# A minibinder against a HigA family antitoxin

Covering a surface that mixes hydrophobic side chains with acidic, basic and hydroxyl groups is a chemical compromise, because polar groups that lose their water need new partners. This site, on a HigA family addiction module antitoxin from Desulfovibrionales, posed that problem across helices and adjoining loops. Nothing here was measured; all structures and outcomes were predicted.

Target sequence: MATTRKPTHPGCIIRHDYIEPLGLTVTGLAEHLGISRKHLSQVLHERSKVTSGLALRLARAFNTTPELWLNLQRKVDLWEAERDTPDLDKVSPLPGVAEDGTEAR

Starting binder, 81 residues: PSEKEKREILEEILSAVLEIREMDSPADKVEALDAVINGLGIFHKQILYLLNVLRNAIAAGEPDTSPSFDNLIAMTEDALA

The predicted pose of the binder on its target:
Amino acid sequence: MATTRKPTHPGCIIRHDYIEPLGLTVTGLAEHLGISRKHLSQVLHERSKVTSGLALRLARAFNTTPELWLNLQRKVDLWEAERDTPDLDKVSPLPGVAEDGTEAR
Amino acid sequence: PSEKEKREILEEILSAVLEIREMDSPADKVEALDAVINGLGIFHKQILYLLNVLRNAIAAGEPDTSPSFDNLIAMTEDALA
């Protein structure tokens, strides 16, 4: 997909790939994860990010890696940051830094 | 399966899913997804789960399956890294 499209938020994945197919409730999933229903709802509606702690809980609950959740969140964060970060184009590589030629890591 | 065989299976899944995404017919997509699910020695539990979620969503006539394709592709790419 082109870089002009917003990456899929982890909350969308939780809704479409887990909650809906498994017939879960938001309240029941929040209890299972050990977080408040309000916190889970905020993530599901893309108003809060998936933190490392939540990624670990999701990985346990859904039998995934925690990296799945963090990588999805990272793509969203970077996409938003590229649009919201002033003066980014003024930051150039330092002299003598090995050129990677790939993503900004 | 060996680590080489695991990588080859994951690459085949990724290639197939990308091709299936571009098909015009939901019935053709379901048939192709069934072939992937049943025909590959899928060792990756989460990828198998997502393949079935995607297949069932298309079969049910879900109007927007792009999130399910995105999720499956992301998980497969993550496993290849």

The starting binder met the target mainly through its third and fourth helices. Each step applied replacements to the best design up to that point, called the parent, and was compared with it. Replacements always refer to the binder.

Step 1. L50A/A60E changed two positions in helix 3: L50 had rested against target D17, while A60 had no lasting contact. The pair left the predicted hold on the target much tighter and was carried forward. Neither new residue engaged the target, but binder Y49 reached target L22, P67 reached target T8, and N71 hydrogen-bonded to target Y18, while Q46 lost its backbone bond to target N63. Less bulk beside D17 may have let the helices settle, although neither replacement was tested alone.

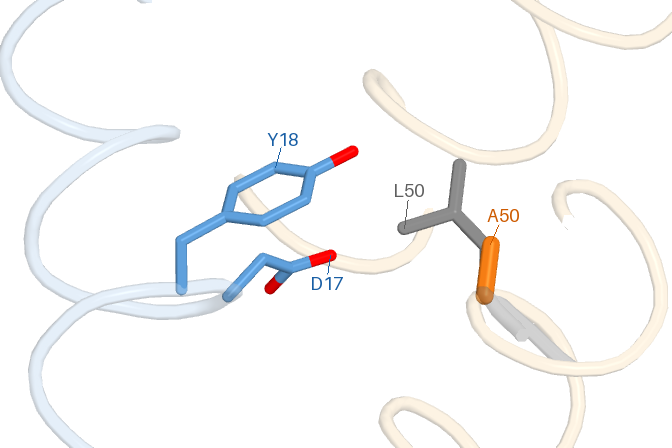
L50A near target D17 and Y18, with the old side chain gray, the new one orange and target residues blue. Only one of the repeated predictions is pictured each time, with dashes for its possible hydrogen bonds; the text follows the consensus of the predictions, so the two can differ.

Step 2. Y49H/S66R replaced a helix 3 tyrosine, which bonded to the backbone of target D17 and lay against Y18 and L22, and a helix 4 serine that grazed target T8. The computed consequence was a large loss. H49 kept the backbone bond but neither packing contact, R66 sat near target R5, and binder N71 lost its bond to Y18. Poorer packing, charge repulsion or both could have been responsible.

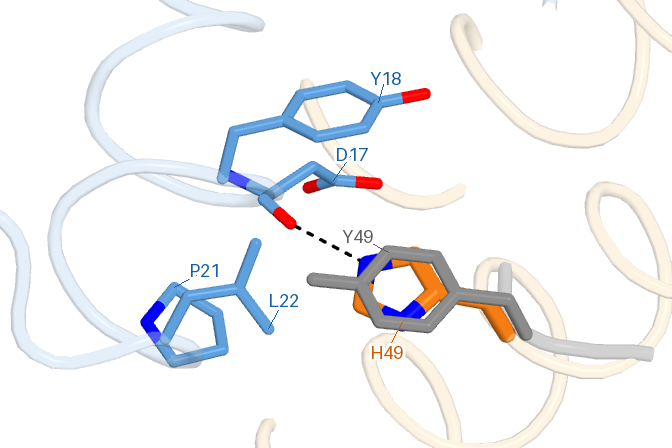
Y49H with target D17, Y18, P21 and L22.

Step 3. D78F replaced a helix 4 aspartate that touched and hydrogen-bonded to target T65. With it, the target was predicted to find the binder a far looser partner. No reliable binding arrangement emerged. Phenylalanine cannot make that hydrogen bond and may also have been too bulky.

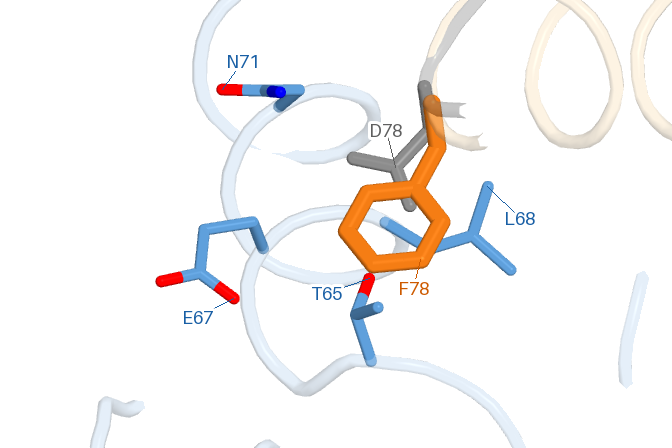
D78F laid onto the parent's pose, with target T65, E67, L68 and N71.

Step 4. V53P/D78Y altered the same aspartate along with a helix 3 valine that sat against target D17 and P21. Binding was expected to decrease greatly. The binder's placement became uncertain. Proline could have distorted the helix and tyrosine could have fitted poorly beside T65, but their effects were not separable.

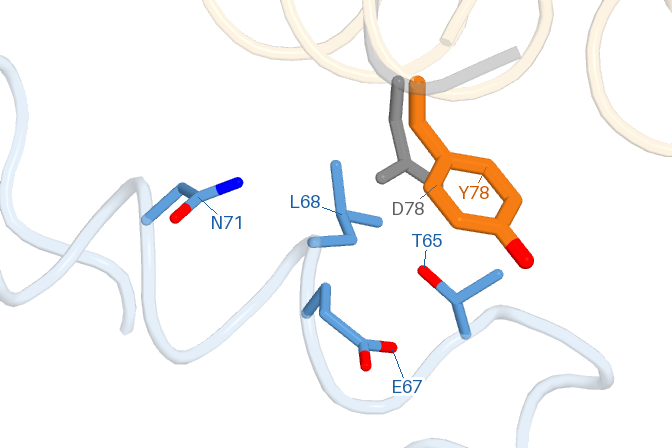
D78Y laid onto the parent's pose, with target T65, E67, L68 and N71.

Step 5. D78S put a small polar residue in place of the aspartate bonded to target T65. It left the modelled hold much looser. Serine only brushed T65. Bulk alone therefore could not explain the losses at this position, which seemed to need the reach and hydrogen bonding of the carboxylate.

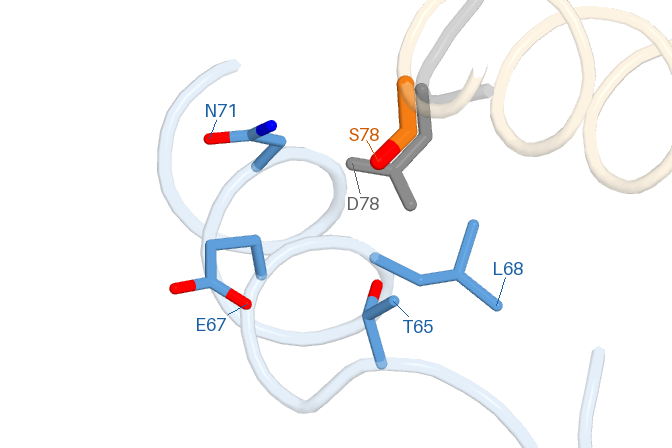
D78S with target T65, E67, L68 and N71.

Step 6. E62M removed a loop glutamate lying near the like charge of target E20. It made essentially no difference to predicted complex formation, and the parent was kept. Methionine made only glancing contact with E20. Any repulsion there was probably weak and screened by water.

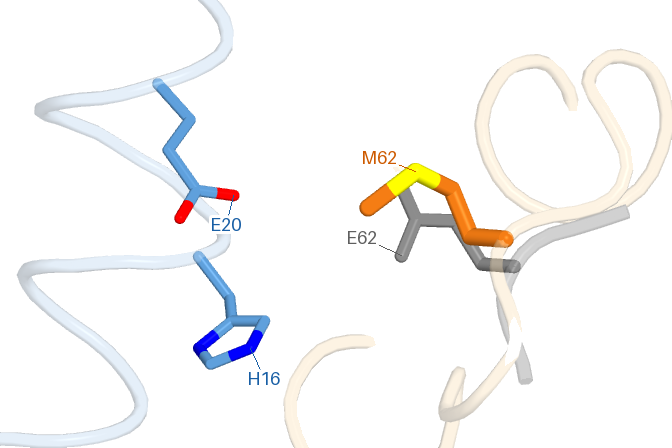
E62M with target H16 and E20.

Step 7. P67T replaced a helix 4 proline nestled against target T8, C12 and H16. The target was predicted to find this variant a looser partner. Threonine retained only H16, and the binder moved: Y49 left target L22 and S68 lost its bond to target D17, despite new bonds from Q46 to the backbone of target T65 and from D78 to target N71. The rigid ring had probably helped seat the helix.

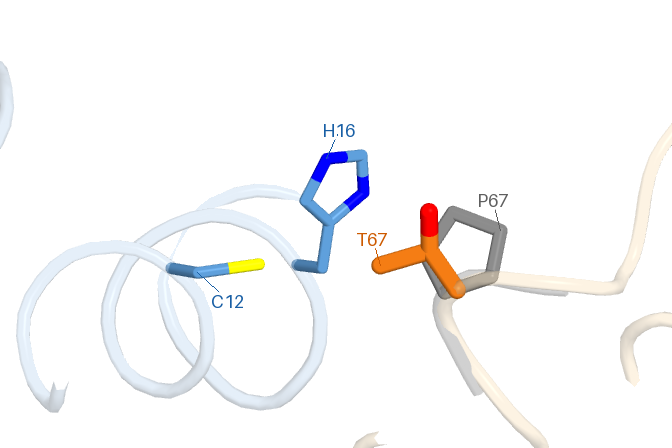
P67T with target C12 and H16, the old binder laid onto the new pose.

Step 8. V53N introduced an amide where valine had lain against target D17 and P21. Binding was expected to decrease relative to the parent. Asparagine still touched P21 and added a hydrogen bond to the D17 backbone. That bond apparently did not repay the cost of shedding water from an amide and losing the valine's hydrophobic fit.

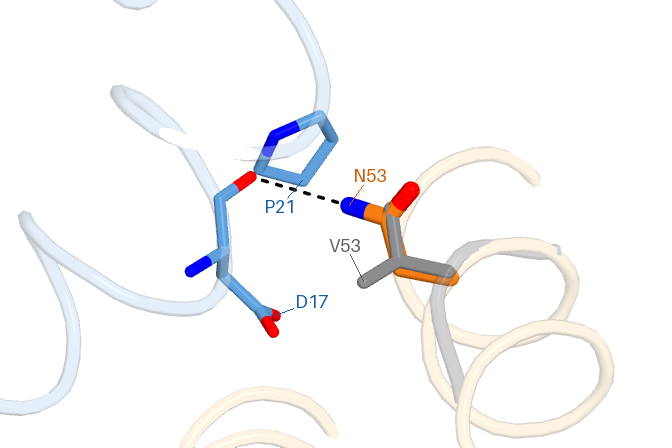
V53N with target D17 and P21.

Step 9. Y49F removed the hydroxyl from the tyrosine that contacted target Y18, L22 and the D17 backbone. It left the predicted hold looser. The ring stayed against Y18 and L22, but the bond to D17 disappeared, and binder Q46 regained its backbone bond to target N63. The hydroxyl therefore seemed to contribute something beyond the ring's packing.

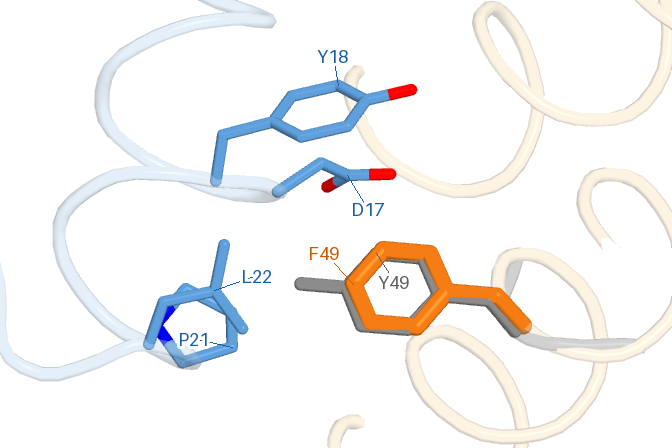
Y49F with target D17, Y18, P21 and L22.

Step 10. A74W enlarged a helix 4 alanine that rested against target L72. Its computed consequence for complex formation was a large loss. The binder could no longer be placed with confidence, plausibly because an indole would not fit where a methyl group already reached the target.

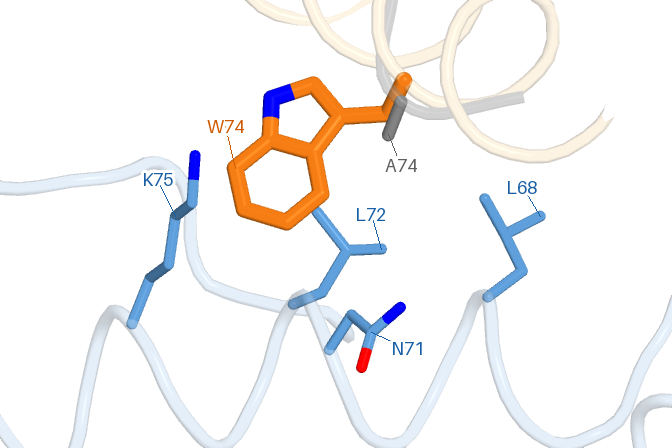
A74W with target L68, N71, L72 and K75.

Step 11. D70N neutralized a helix 4 aspartate that touched and hydrogen-bonded to target T8. The target was predicted to find the resulting binder a much looser partner. No dependable model of the complex was obtained. Since the two side chains are similar in size, the charge or the pair of acceptor oxygens probably mattered.

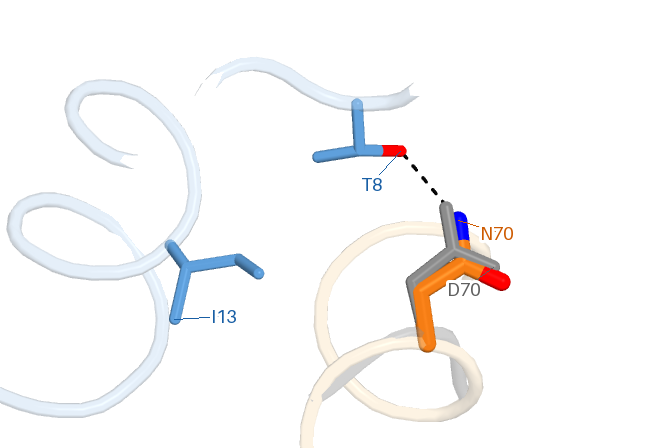
D70N with target T8 and I13.

Step 12. Y49R/A74E placed charges at the tyrosine contacting target D17, Y18 and L22 and at the alanine against target L72. Binding was expected to decrease sharply. How the variant would sit remained unresolved. Both charges were aimed at hydrophobic surface, so either could have been costly.

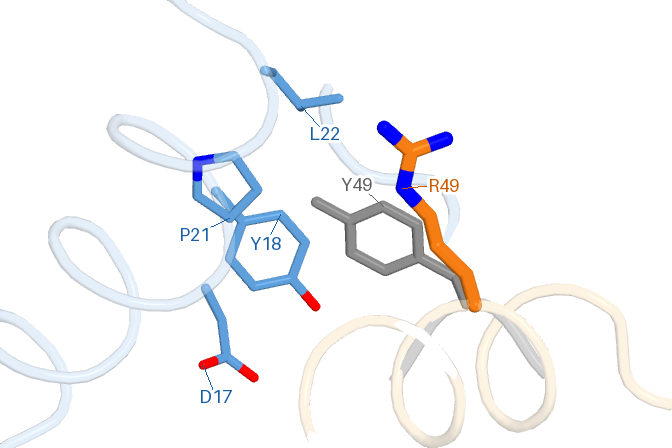
Y49R laid onto the parent's pose, with target D17, Y18, P21 and L22.

Step 13. S68R replaced a helix 4 serine hydrogen-bonded to target D17. It left the modelled hold far looser. Arginine formed salt bridges with target D17 and E20, lay along H16 and bonded to its backbone. However, binder P67 left target T8, N71 lost its bond to target Y18, and D78 no longer sat against target T65. Accommodating the long side chain apparently disturbed the rest of helix 4.

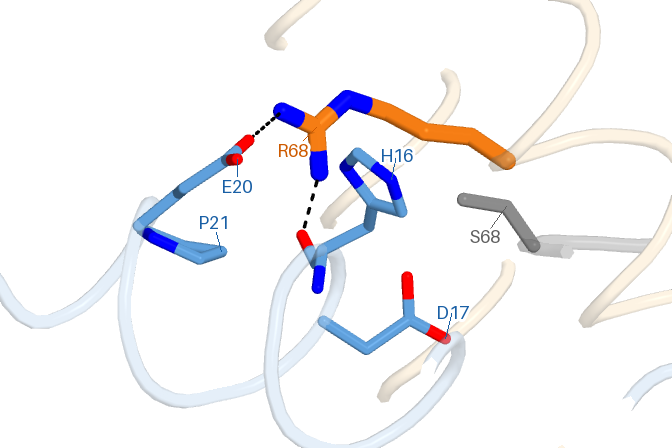
S68R with target H16, D17, E20 and P21.

Step 14. R21E reversed the charge of a helix 1 arginine that had no persistent target contact in the parent. The predicted consequence was a gain, and the variant became the parent. Glutamate just reached target R5, and binder D70 added a bond to the backbone of target T8, though D78 lost some contact with target T65. A more favorable charge near R5 was the likely reason.

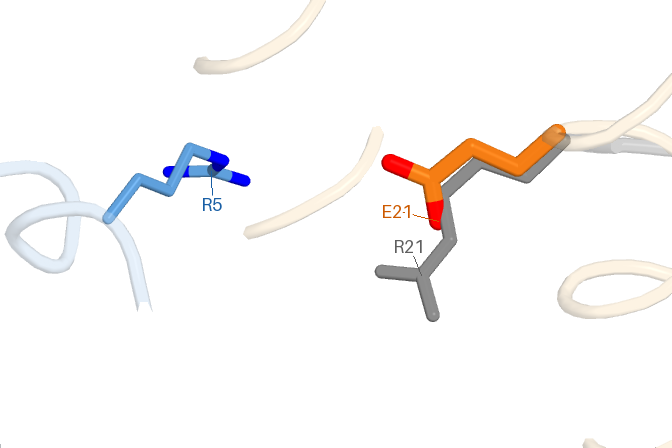
R21E with target R5.

Step 15. A57E added an acid in helix 3, where alanine had made no regular contact. The target was predicted to find this binder a looser partner. Glutamate lay near target D17; binder Y49 lost its contacts with D17 and Y18, and Q46 left target N63, although D78 regained contact with T65. Repulsion between the carboxylates probably unsettled helix 3.

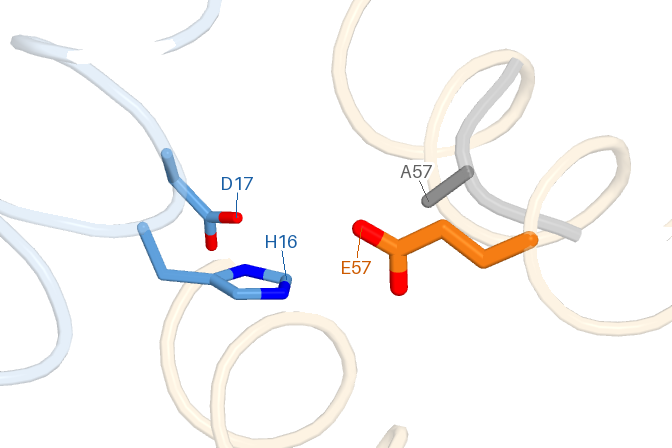
A57E with target H16 and D17.

Step 16. S66N lengthened the serine that lightly touched target R5 and T8. Binding was expected to increase, and the replacement was carried forward. Asparagine lay against R5 and hydrogen-bonded to it. Its neutral amide seemed to reach farther than serine without bringing the like charge that arginine had in step 2.

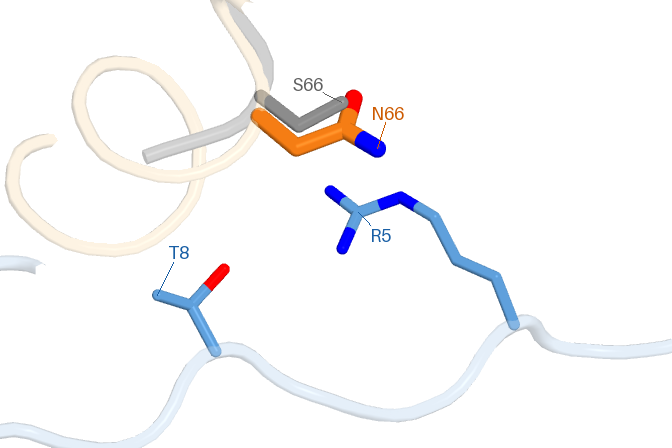
S66N with target R5 and T8.

Step 17. M75R replaced a helix 4 methionine that leaned on target L68. It left the predicted hold much looser. Arginine kept that contact and bonded to target Y18, while binder N71 came against target D17. These additions did not account for the loss; partly burying a charge beside L68 may have been the cause.

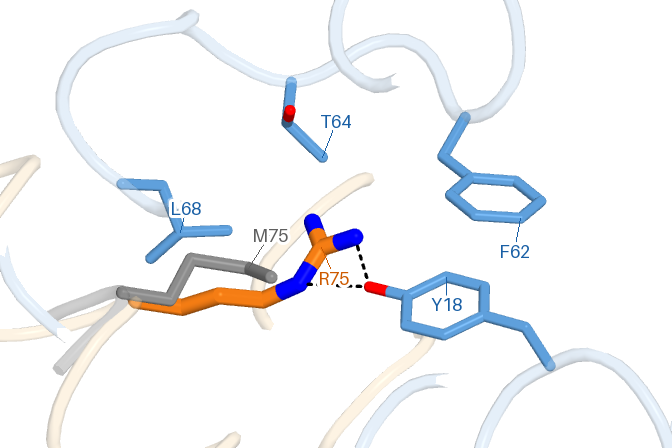
M75R with target Y18, F62, T64 and L68.

Step 18. Y49Q exchanged the tyrosine contacting target D17, Y18 and L22 for a flexible amide. The computed consequence was a large loss. Glutamine held no stable contact and binder Q46 left target N63, although N71 and D78 gained contact with target D17 and T65, respectively. Losing both ring and hydroxyl probably explained why it fared worse than phenylalanine.

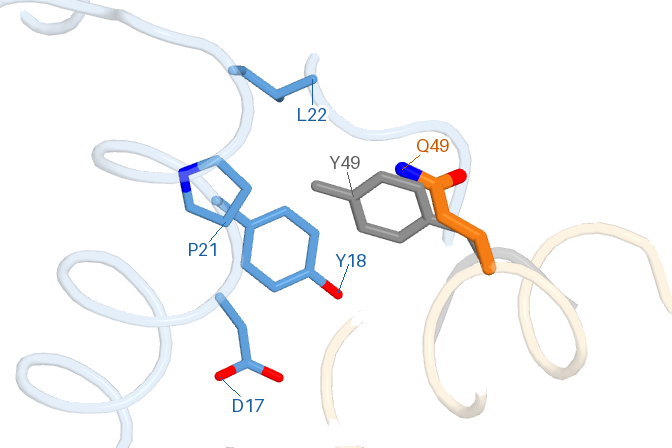
Y49Q with target D17, Y18, P21 and L22.

The best design carried R21E/L50A/A60E/S66N. It was predicted to bind far better than the starting binder, with a confidently modelled interface.

Final binder: PSEKEKREILEEILSAVLEIEEMDSPADKVEALDAVINGLGIFHKQILYALNVLRNAIAEGEPDTNPSFDNLIAMTEDALA

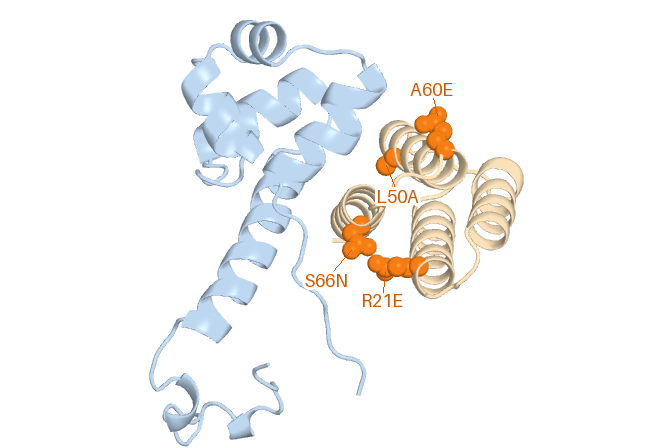
The final complex, with the target pale blue, the binder pale orange and side chains that differ from the start as orange spheres.

The predictions favored a binder that paired close hydrophobic fit with well-placed polar groups. On helix 3, they favored tyrosine at 49, with its ring against target Y18 and L22 and a bond to the D17 backbone, and valine at 53 against P21. Alanine at 50 and glutamate at 60 were supported only as a pair. On helix 4, they favored rigid P67 against target T8, C12, I13 and H16, small S68 bonded to D17, and nonpolar A74 and M75 against L72 and L68. The aspartates at 70 and 78, bonded to target T8 and T65, tolerated none of the replacements tried.

Target R5 was best met by acids and a neutral amide: the final model had salt bridges from binder E21 and D70 and a hydrogen bond from N66. Binder N71, bonded to target D17 and Y18, and E77, paired with target K75, also contributed contacts but were never varied. The predictions argued against positive charge near R5, an added acid beside D17, bulk at binder positions 68 and 74, and polar or charged residues at the hydrophobic contacts, even when these brought new hydrogen bonds.